Interviewer: The target is YagS, the FAD-binding subunit of a bacterial xanthine dehydrogenase, possibly just one domain of it: MLSRAILAGASGQLRNKASTAGNLLQRTRCPYFYDTNMACNKRKPGDGCAAIGGYSRQLGVIGVSSSCIATFPGDMAVAMRVLDAVVETVDANGQRRSIPIADFYRLWGDHPEQDTTLRPGELITAVVLPRPLGGQHFYEKVRDRASYAYALVSVAAVIQRDGGGRVAFGGVAPKPWRVEEAEALLPQGAEAVTARAFQGATPTKDNAFKLPLATRALAAVLAQAGTPARKKG

The starting design is a nanobody of 118 residues: QVQLQESGGGLVQAGGSLRLSCAGSGRTSDINMNAWFRQAPGKEREFVSSILVRDGDPVYRDSVKGRFTIARDNAANAVYLQMNSLKPEDTAVYYCAAGEFRERKTYWGQGTQVTVSS

Backbone model:
């Protein structure tokens, strides 16, 4: 219910700047980032990444690097990516920017210490949603039982009456994962979409299950979009 | 505005090969992606493979990866699906599709039957 309210869209007055900014700037929940006895390039560049060859069930399957395979954990950002949100900022000199959410999060490459394109001293002042998209809005989470707060995979989607729309995946990459060429395949079903969206994926053996799980999560969303609305009991 | 015509289906024994062809005609300059789908009796249509027109970048469903190859001939405006090591589970009507990203339009062929006997 609450996650669907984030995607309900058109009433999007995102004026609670402090809690919104904190949510967008969450650091990874990778256990090696928090364990100072283990190598982590995100915590200390040059140390290596203990998750590679280690425990990686909850970590990224695409857009990752030989330096870091962590994911961004925030649900709000996945929804904002589908909605084409714009992040507004001010720097220490009073200079302002408008940063499309698509450009806000980075693929980390060899610099996993830098999660976003914010500059030192730059503060988020607002998040602006474009005009309403219409259509049906969905947010589907698949949680690990051991981590009730973590999504293993999540899907944000807007599905139009013609079966087209937008889709982004959470829990799979360093950033909300949206591939516009794959969205063209939404009318053709979840497998067509995820085959394109996850091309070039580099899963570990611990997290390879996320790929078919992402397809199943999107299939559930598309099934809901094709079913008439029903009462909630 | 875009017509698609499949050919190359037929009956083949398990382990055999077939090559499907899809000829496109009409206003094809706006097509961004070609794809193959299939539908077995009593089942929903399922994705098999797609290819981007611009750079020939293919993707496959997992169950056909390594056995099937999609290719596009830009000069002939044709798309192919080479199917090797066929299994009875591959029996279906195979459909060619073409998509425009900007207009979100999908064009479909009429289908060609592939039957794999055990």
């Amino acid at each position: 219910m609450l996650s669907r309210a984030i995607l309900a869209g058109a009433s999007g007055q995102l004026r609670n700047k402090a809690s919104t900014a904190g949510n967008l700037l969450q650091r990874t929940r990778c256990p090696y980032f928090y364990d100072t006895n283990m190598a982590c390039n995100k915590r200390k560049p040059g140390d290596g990444c203990a998750a590679i060859g280690g425990y990686s069930r909850q970590l990224g399957v695409i857009g990752v690097s030989s330096s870091c395979i962590a994911t961004f954990p925030g649900d709000m950002a996945v929804a904002m990516r589908v909605l084409d949100a714009v992040v507004e900022t001010v720097d220490a000199n009073g200079q302002r920017r408008s940063i499309p959410i698509a450009d806000f999060y980075r693929l980390w490459g060899d610099h996993p210490e830098q999660d976003t394109t914010l500059r030192p001293g730059e503060l988020i002042t607002a998040v602006v949603l474009p005009r309403p998209l219409g259509g049906q809005h969905f947010y589907e989470k698949v949680r690990d039982r051991a981590s009730y707060a973590y999504a293993l995979v999540s899907v944000a989607a807007v599905i139009q009456r013609d079966g087209g729309g937008r889709v982004a995946f959470g829990g799979v990459a360093p950033k909300p994962w949206r591939v516009e060429e794959a969205e063209a395949l939404l009318p053709q079903g979840a497998e067509a979409v995820t085959a394109r969206a996850f091309q070039g994926a580099t899963p570990t053996k611990d997290n390879a299950f996320k790929l078919p799980l992402a397809t199943r999560a999107l299939a559930a969303v598309l099934a809901q979009a094709g079913t008439p609305a029903r009462k909630k009991g | 505005q875009v017509q698609l015509q499949e050919s190359g289906g037929g009956l083949v024994q398990a382990g055999g090969s077939l090559r499907l062809s899809c000829a496109g005609s009409g206003r094809t300059s706006d097509i961004n992606m070609n794809a193959w789908f299939r539908q077995a009796p009593g089942k929903e249509r399922e994705f098999v493979s797609s290819i981007l027109v611009r750079d020939g970048d293919p993707v496959y469903r997992d169950s056909v990866k390594g056995r099937f190859t999609i290719a596009r001939d830009n000069a002939a405006n044709a798309v192919y699906l080479q199917m090797n090591s066929l299994k009875p589970e591959d029996t279906a009507v195979y459909y060619c599709a073409a998509g425009e990203f900007r207009e979100r339009k999908t064009y479909w062929g009429q289908g060609t039957q592939v039957t794999v006997s055990s």

How does it sit on the target?

Designer: The structures and outcomes here are all computed, and none comes from a measurement. Numbering runs sequentially along each chain, without an antibody scheme.

The nanobody lies against a largely helical patch near the target's C-terminal end. From its framework, F37 and W108 rest on target Q188, F47 covers E191, A192 and A195, and R61 forms a salt bridge with E191. M33 of CDR1 touches target L185. In CDR2, S50, L52, D57, P58 and V59 gather around target R196 and Q199. In CDR3, F101 lies against target E181 and A184, R104 pairs with D162, and T106 hydrogen-bonds to Q188.

Interviewer: What does R104N do in the binder's CDR3?

Designer: It is expected to reduce affinity relative to the parent, meaning the best design so far. Arginine forms a salt bridge with D162 in a target loop, whereas asparagine is shorter and neutral. Losing charge or reach may be the cause, but the mutant has no reliable pose from which to read contacts. R104 stays.

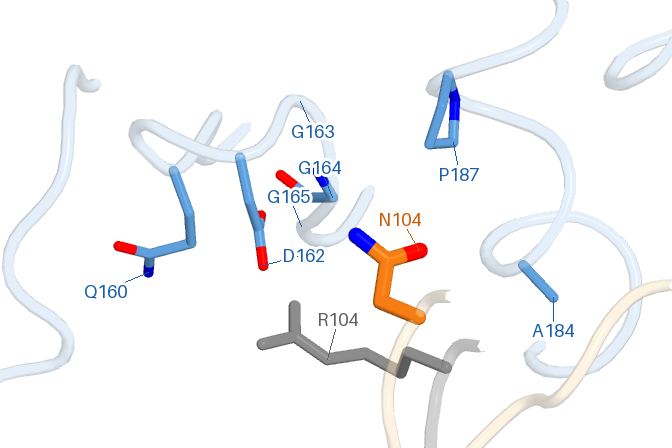
R104N near target Q160, D162 and G164, with the old side chain in gray, the new one in orange and target residues in blue. Each close-up shows one of several predicted models, with close polar atoms joined by dashes; some don't hold up in repeat predictions, and the text doesn't count them.

Interviewer: And L52P, in CDR2?

Designer: A large reduction in affinity is expected. The parent's leucine lies against target R196, and with proline the complex cannot be placed with confidence. Proline offers less reach and restricts the backbone, either of which could disturb the fit around that arginine.

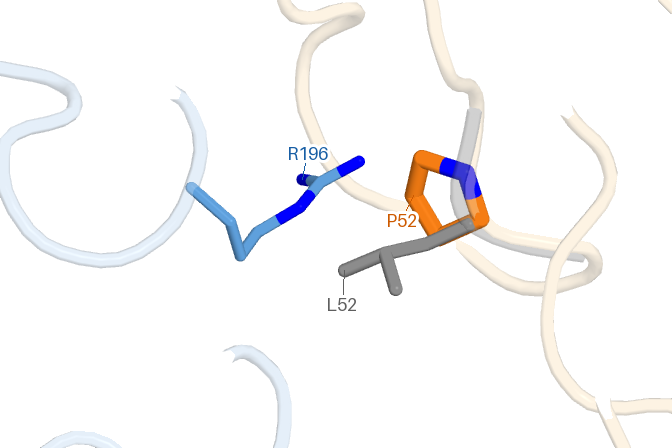
L52P laid onto the parent's pose, beside target R196.

Interviewer: What about P58K, further along CDR2?

Designer: That is expected to reduce affinity sharply. P58 hydrogen-bonds to target Q199 through its backbone, which lysine could in principle do too, yet this design has no dependable pose. A long, charged side chain may be hard to accommodate here. The starting design remains the parent.

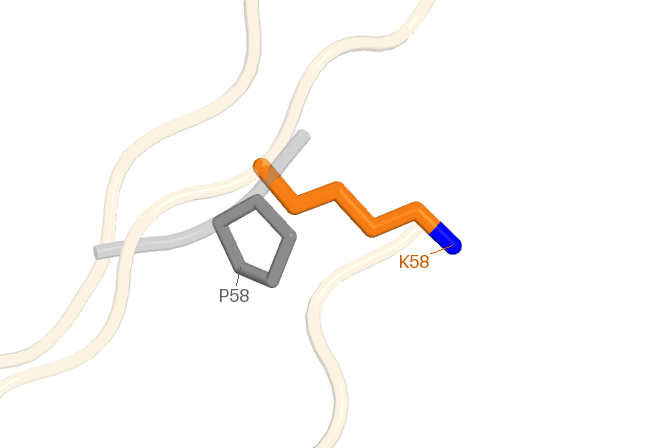
P58K, with no target residue close enough to be drawn.

Interviewer: How does its neighbour D57N fare?

Designer: It is expected to enhance affinity, and this design becomes the parent. Aspartate makes a salt bridge and a backbone hydrogen bond with target R196, plus a hydrogen bond to Q199. Asparagine gives up the salt bridge but keeps the hydrogen bonding, and binder S50 gains a backbone hydrogen bond to R196. I infer that a neutral polar residue lets the loop settle better, even with a positive charge next to it.

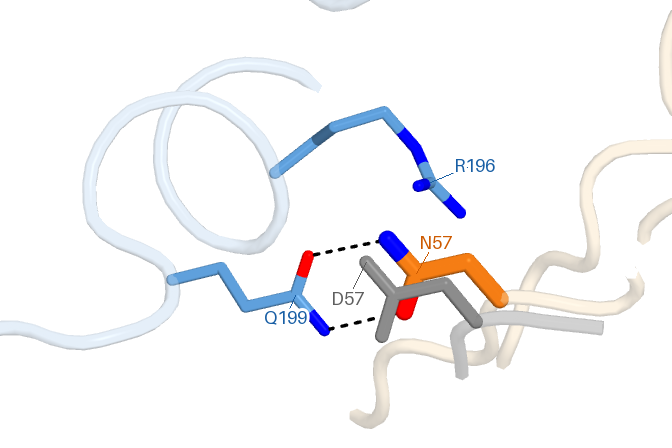
D57N with target R196 and Q199.

Interviewer: With N57 in place, what comes of P58A?

Designer: Affinity is expected to be enhanced, so A58 is carried forward with N57. Alanine retains proline's backbone hydrogen bond to target Q199, and the adjacent N57 picks up a further hydrogen bond to target R196. A small residue without proline's ring may give the loop freedom to adjust while adding no bulk.

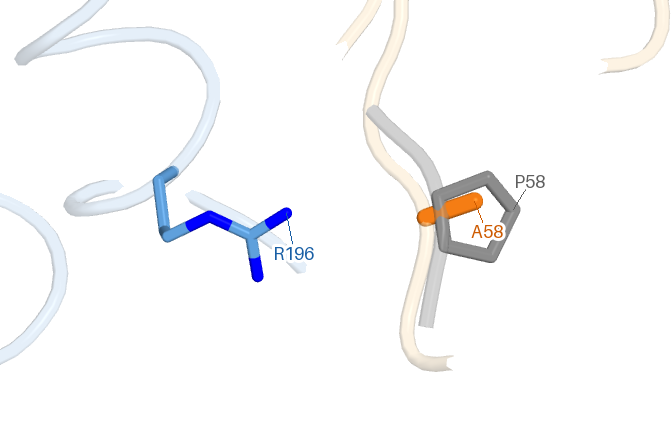
P58A near target R196.

Interviewer: Over in CDR3, what is the effect of T106D?

Designer: It is expected to reduce affinity greatly, and T106 stays. Threonine hydrogen-bonds to target Q188, while the aspartate design yields no trustworthy arrangement. A hydroxyl can both donate and accept a hydrogen bond, but a carboxylate only accepts and is costly to take out of water. That charge may be what the site resists.

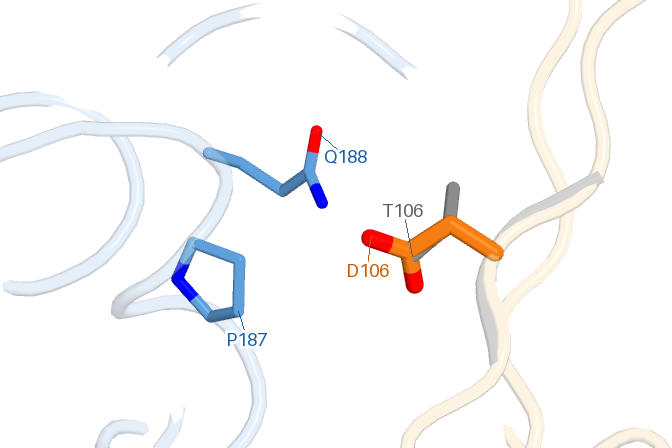
T106D laid onto the parent's pose, with target P187 and Q188.

Interviewer: What happens with R104P?

Designer: The expected result is a steep reduction in affinity. Proline still touches the target loop at D162 and G164, but arginine's salt bridge to D162 is gone. Simple contact seems a poor substitute for a long, positive side chain beside an acidic residue, and the ring may also constrain CDR3.

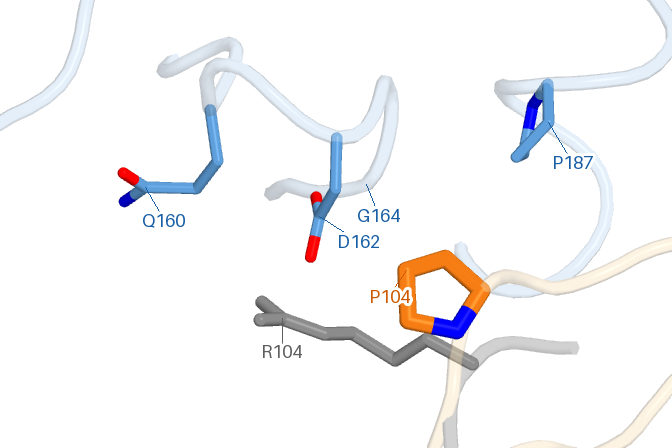
R104P among target Q160, D162, G164 and P187.

Interviewer: And R104N, this time on the parent carrying D57N+P58A?

Designer: Here it is expected to reduce affinity by a large margin. Asparagine replaces the salt bridge with a hydrogen bond to the same target D162, and binder T106 gains packing against Q188. Those contacts apparently do not compensate. As with proline, the loss of positive charge is a plausible cause, and the parent keeps R104.

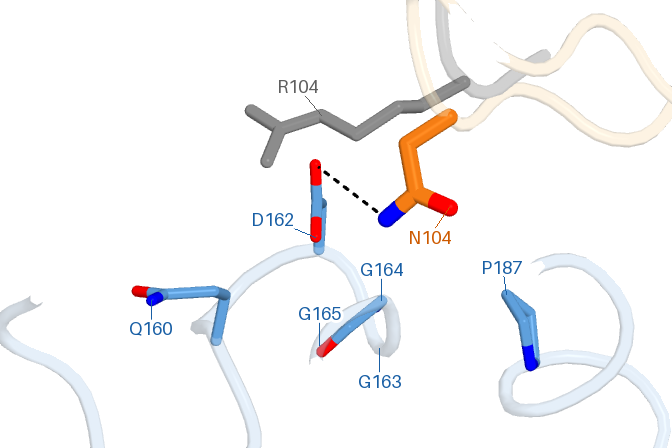
R104N in the D57N+P58A background, near target Q160, D162 and G164.

Interviewer: Back in CDR2, how does L52K do?

Designer: It is expected to reduce affinity severely. In this parent, leucine rests against both E181 and R196 of the target. Lysine might seem a partner for the glutamate, but it would also bring a positive charge close to the arginine and remove a branched, nonpolar surface. This remains an inference, since the mutant's placement is uncertain.

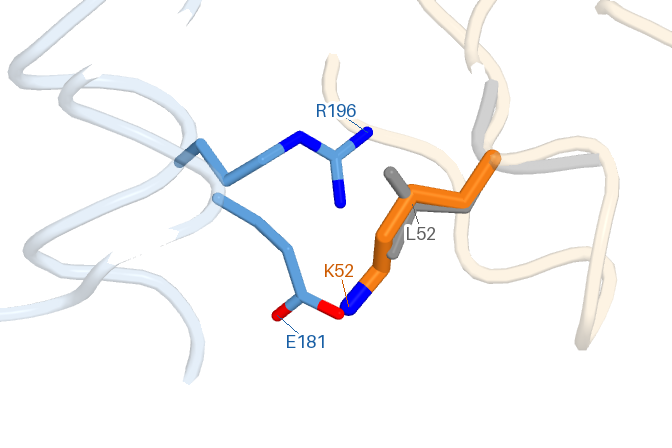
L52K laid onto the parent's pose, with target E181 and R196.

Interviewer: What does F101P do in CDR3?

Designer: Reduced affinity is expected, so the mutation is left behind. The phenylalanine ring lies over target E181 and A184, whereas proline makes no lasting contact with the target. The small alanine probably leaves a flat stretch of helix that a broad ring can cover and proline cannot reach.

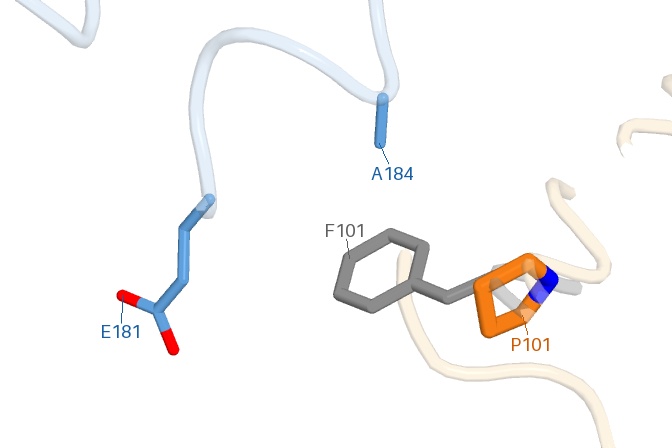
F101P beside target E181 and A184.

Interviewer: How about L52Y?

Designer: This design is expected to have greatly reduced affinity. Leucine's packing against target E181 and R196 gives way to a complex with no well-defined pose. Tyrosine can often stack on arginine, but its rigid ring may be too large, or shaped unsuitably, for the space that leucine occupies.

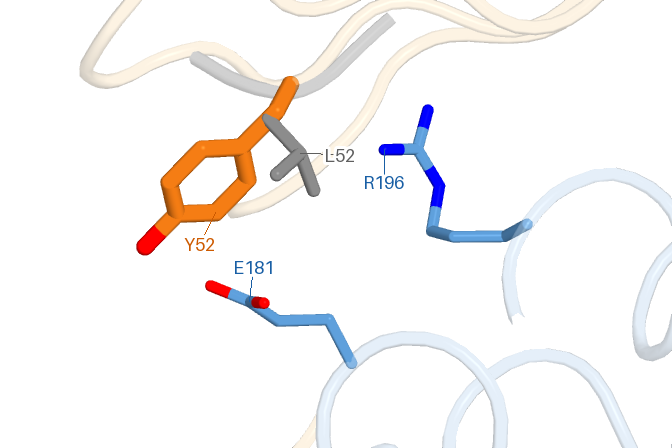
L52Y placed on the parent's pose, near target E181 and R196.

Interviewer: And A58W, in the same loop?

Designer: It is expected to reduce affinity strongly. Alanine makes its hydrogen bond to target Q199 through the backbone, and the tryptophan design cannot be reliably positioned. Taken with the lysine result, this suggests that position 58 tolerates bulk poorly, whether charged or aromatic. A58 stays.

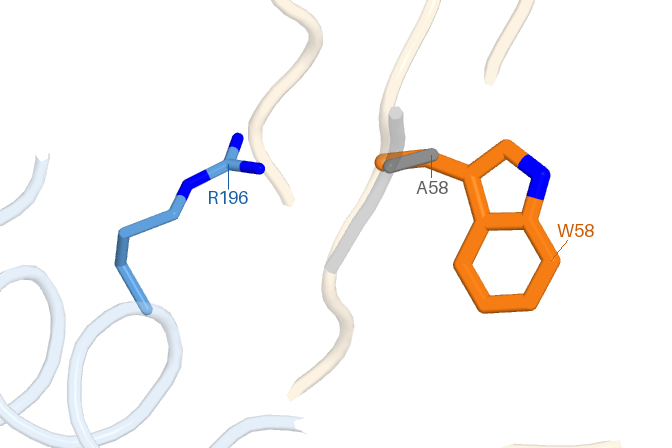
A58W near target R196.

Interviewer: What is the outcome for L52F?

Designer: A large reduction in affinity is expected, and no convincing pose replaces leucine's contacts with target E181 and R196. Phenylalanine is nonpolar and lacks tyrosine's hydroxyl, so hydrophobicity alone is not enough. With proline, lysine and both aromatics all faring badly, leucine's particular size and shape seem to matter.

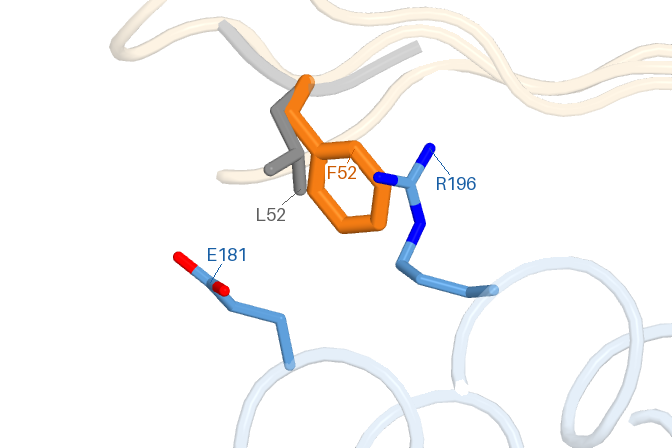
L52F overlaid on the parent's pose, with target E181 and R196.

Interviewer: What does G99L do, at the start of CDR3?

Designer: It is expected to enhance affinity greatly, making D57N+P58A+G99L the parent. Glycine has no consistent contact with the target, while leucine reaches A184 and L185. Elsewhere, binder M33 gains contact with target R196, and T106 loses its hydrogen bond to Q188. The likely explanation is that leucine covers an underused nonpolar patch on the helix, and that burying it outweighs the lost bond.

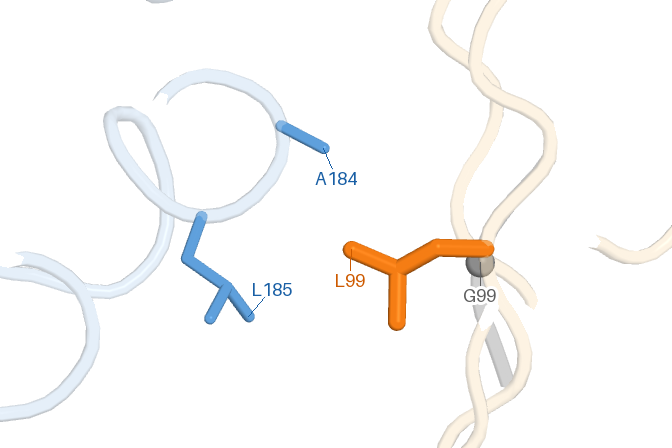
G99L with target A184 and L185.

Interviewer: On that parent, what about T106S?

Designer: Affinity is expected to stay about the same, and T106 is retained. Threonine now only grazes target Q188, as does serine. The mutation keeps the hydroxyl and removes a methyl group that appears to contribute little in this parent.

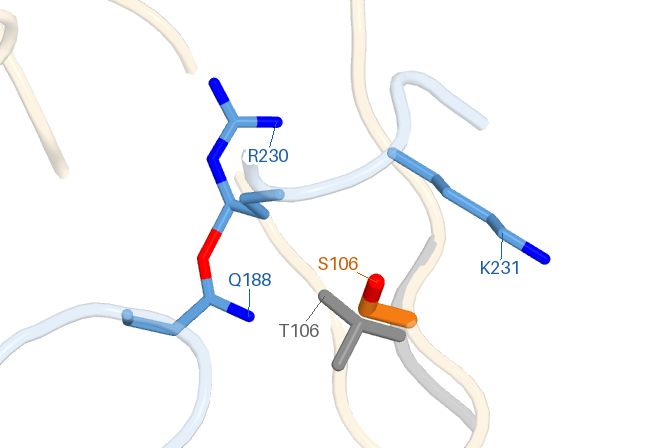
T106S near target Q188, R230 and K231.

Interviewer: How does R104K compare?

Designer: It is expected to leave affinity essentially unchanged, so R104 remains. Lysine holds no steady contact with the target, and the salt bridge to D162 disappears, so the contacts alone do not explain the result. Since asparagine and proline both fare worse, a long, positive side chain near this loop may matter more than one fixed salt bridge.

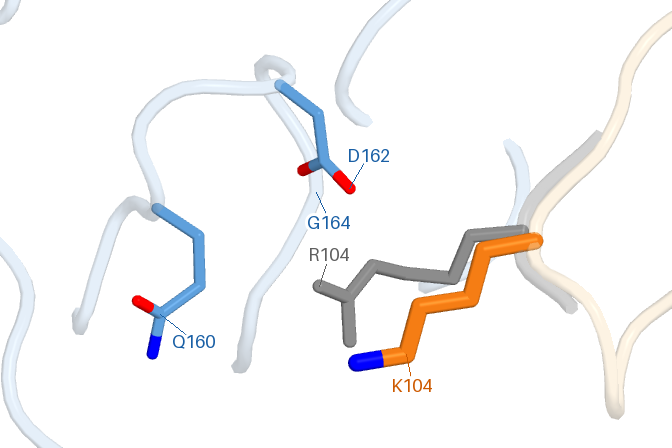
R104K beside target Q160, D162 and G164.

Interviewer: And N57S, in CDR2?

Designer: No appreciable change in affinity is expected, and the parent keeps N57. Serine reproduces asparagine's hydrogen bonds to target R196 and Q199, including the backbone bond to R196, although binder M33 loses its contact with that arginine. Either compact, neutral polar side chain seems able to serve here.

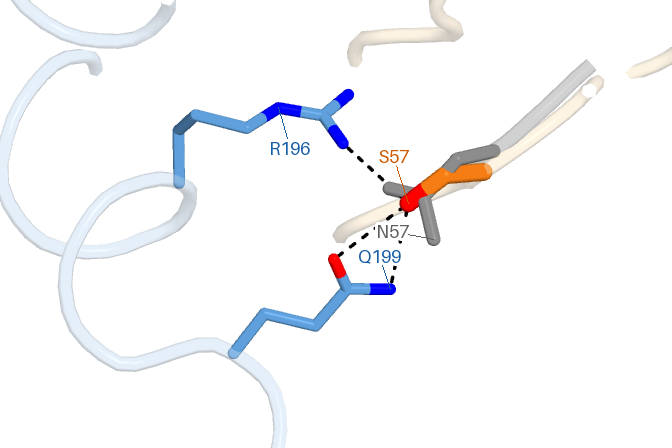
N57S with target R196 and Q199.

Interviewer: Which design comes out best overall?

Designer: It is D57N+P58A+G99L, with this sequence: QVQLQESGGGLVQAGGSLRLSCAGSGRTSDINMNAWFRQAPGKEREFVSSILVRDGNAVYRDSVKGRFTIARDNAANAVYLQMNSLKPEDTAVYYCAALEFRERKTYWGQGTQVTVSS

Together, these mutations are expected to enhance affinity greatly over the start, and the interface is predicted with confidence. In that model, binder R54 also forms a salt bridge with target E181. Binder W108 touches target K232, while R45 sits close to that lysine's like charge.

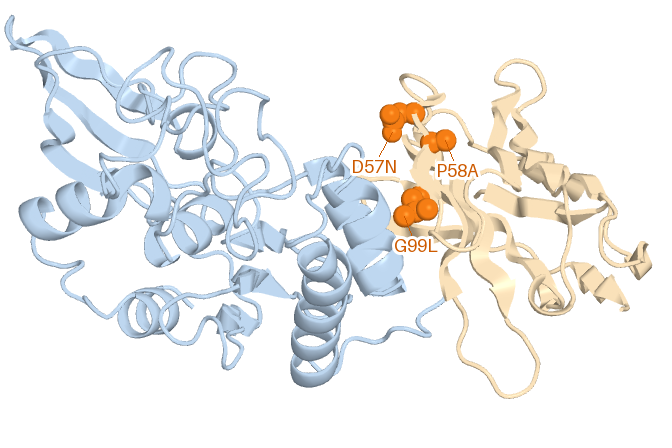
The whole final complex, with the target in pale blue, the binder in pale orange and the side chains that differ from the start as orange spheres.

Interviewer: So what does this target want from a binder?

Designer: The predictions favor nonpolar cover for its helical surface, with binder L99 on target A184 and L185, and F101 over E181 and A184. Binder M33, F37, F47, V59, R61 and W108 supply much of the remaining interface, though no mutation tests them.

Around target R196 and Q199, they favor a closely fitting, hydrogen-bonded CDR2, with leucine at 52, neutral asparagine or serine at 57, and a small alanine at 58. Near target D162, they favor arginine or lysine at binder position 104. At 106, threonine and serine do about equally well once L99 is present.

They argue against proline at binder positions 52, 101 and 104, lysine or an aromatic ring at 52 and 58, aspartate at 106, and giving up the positive charge at 104.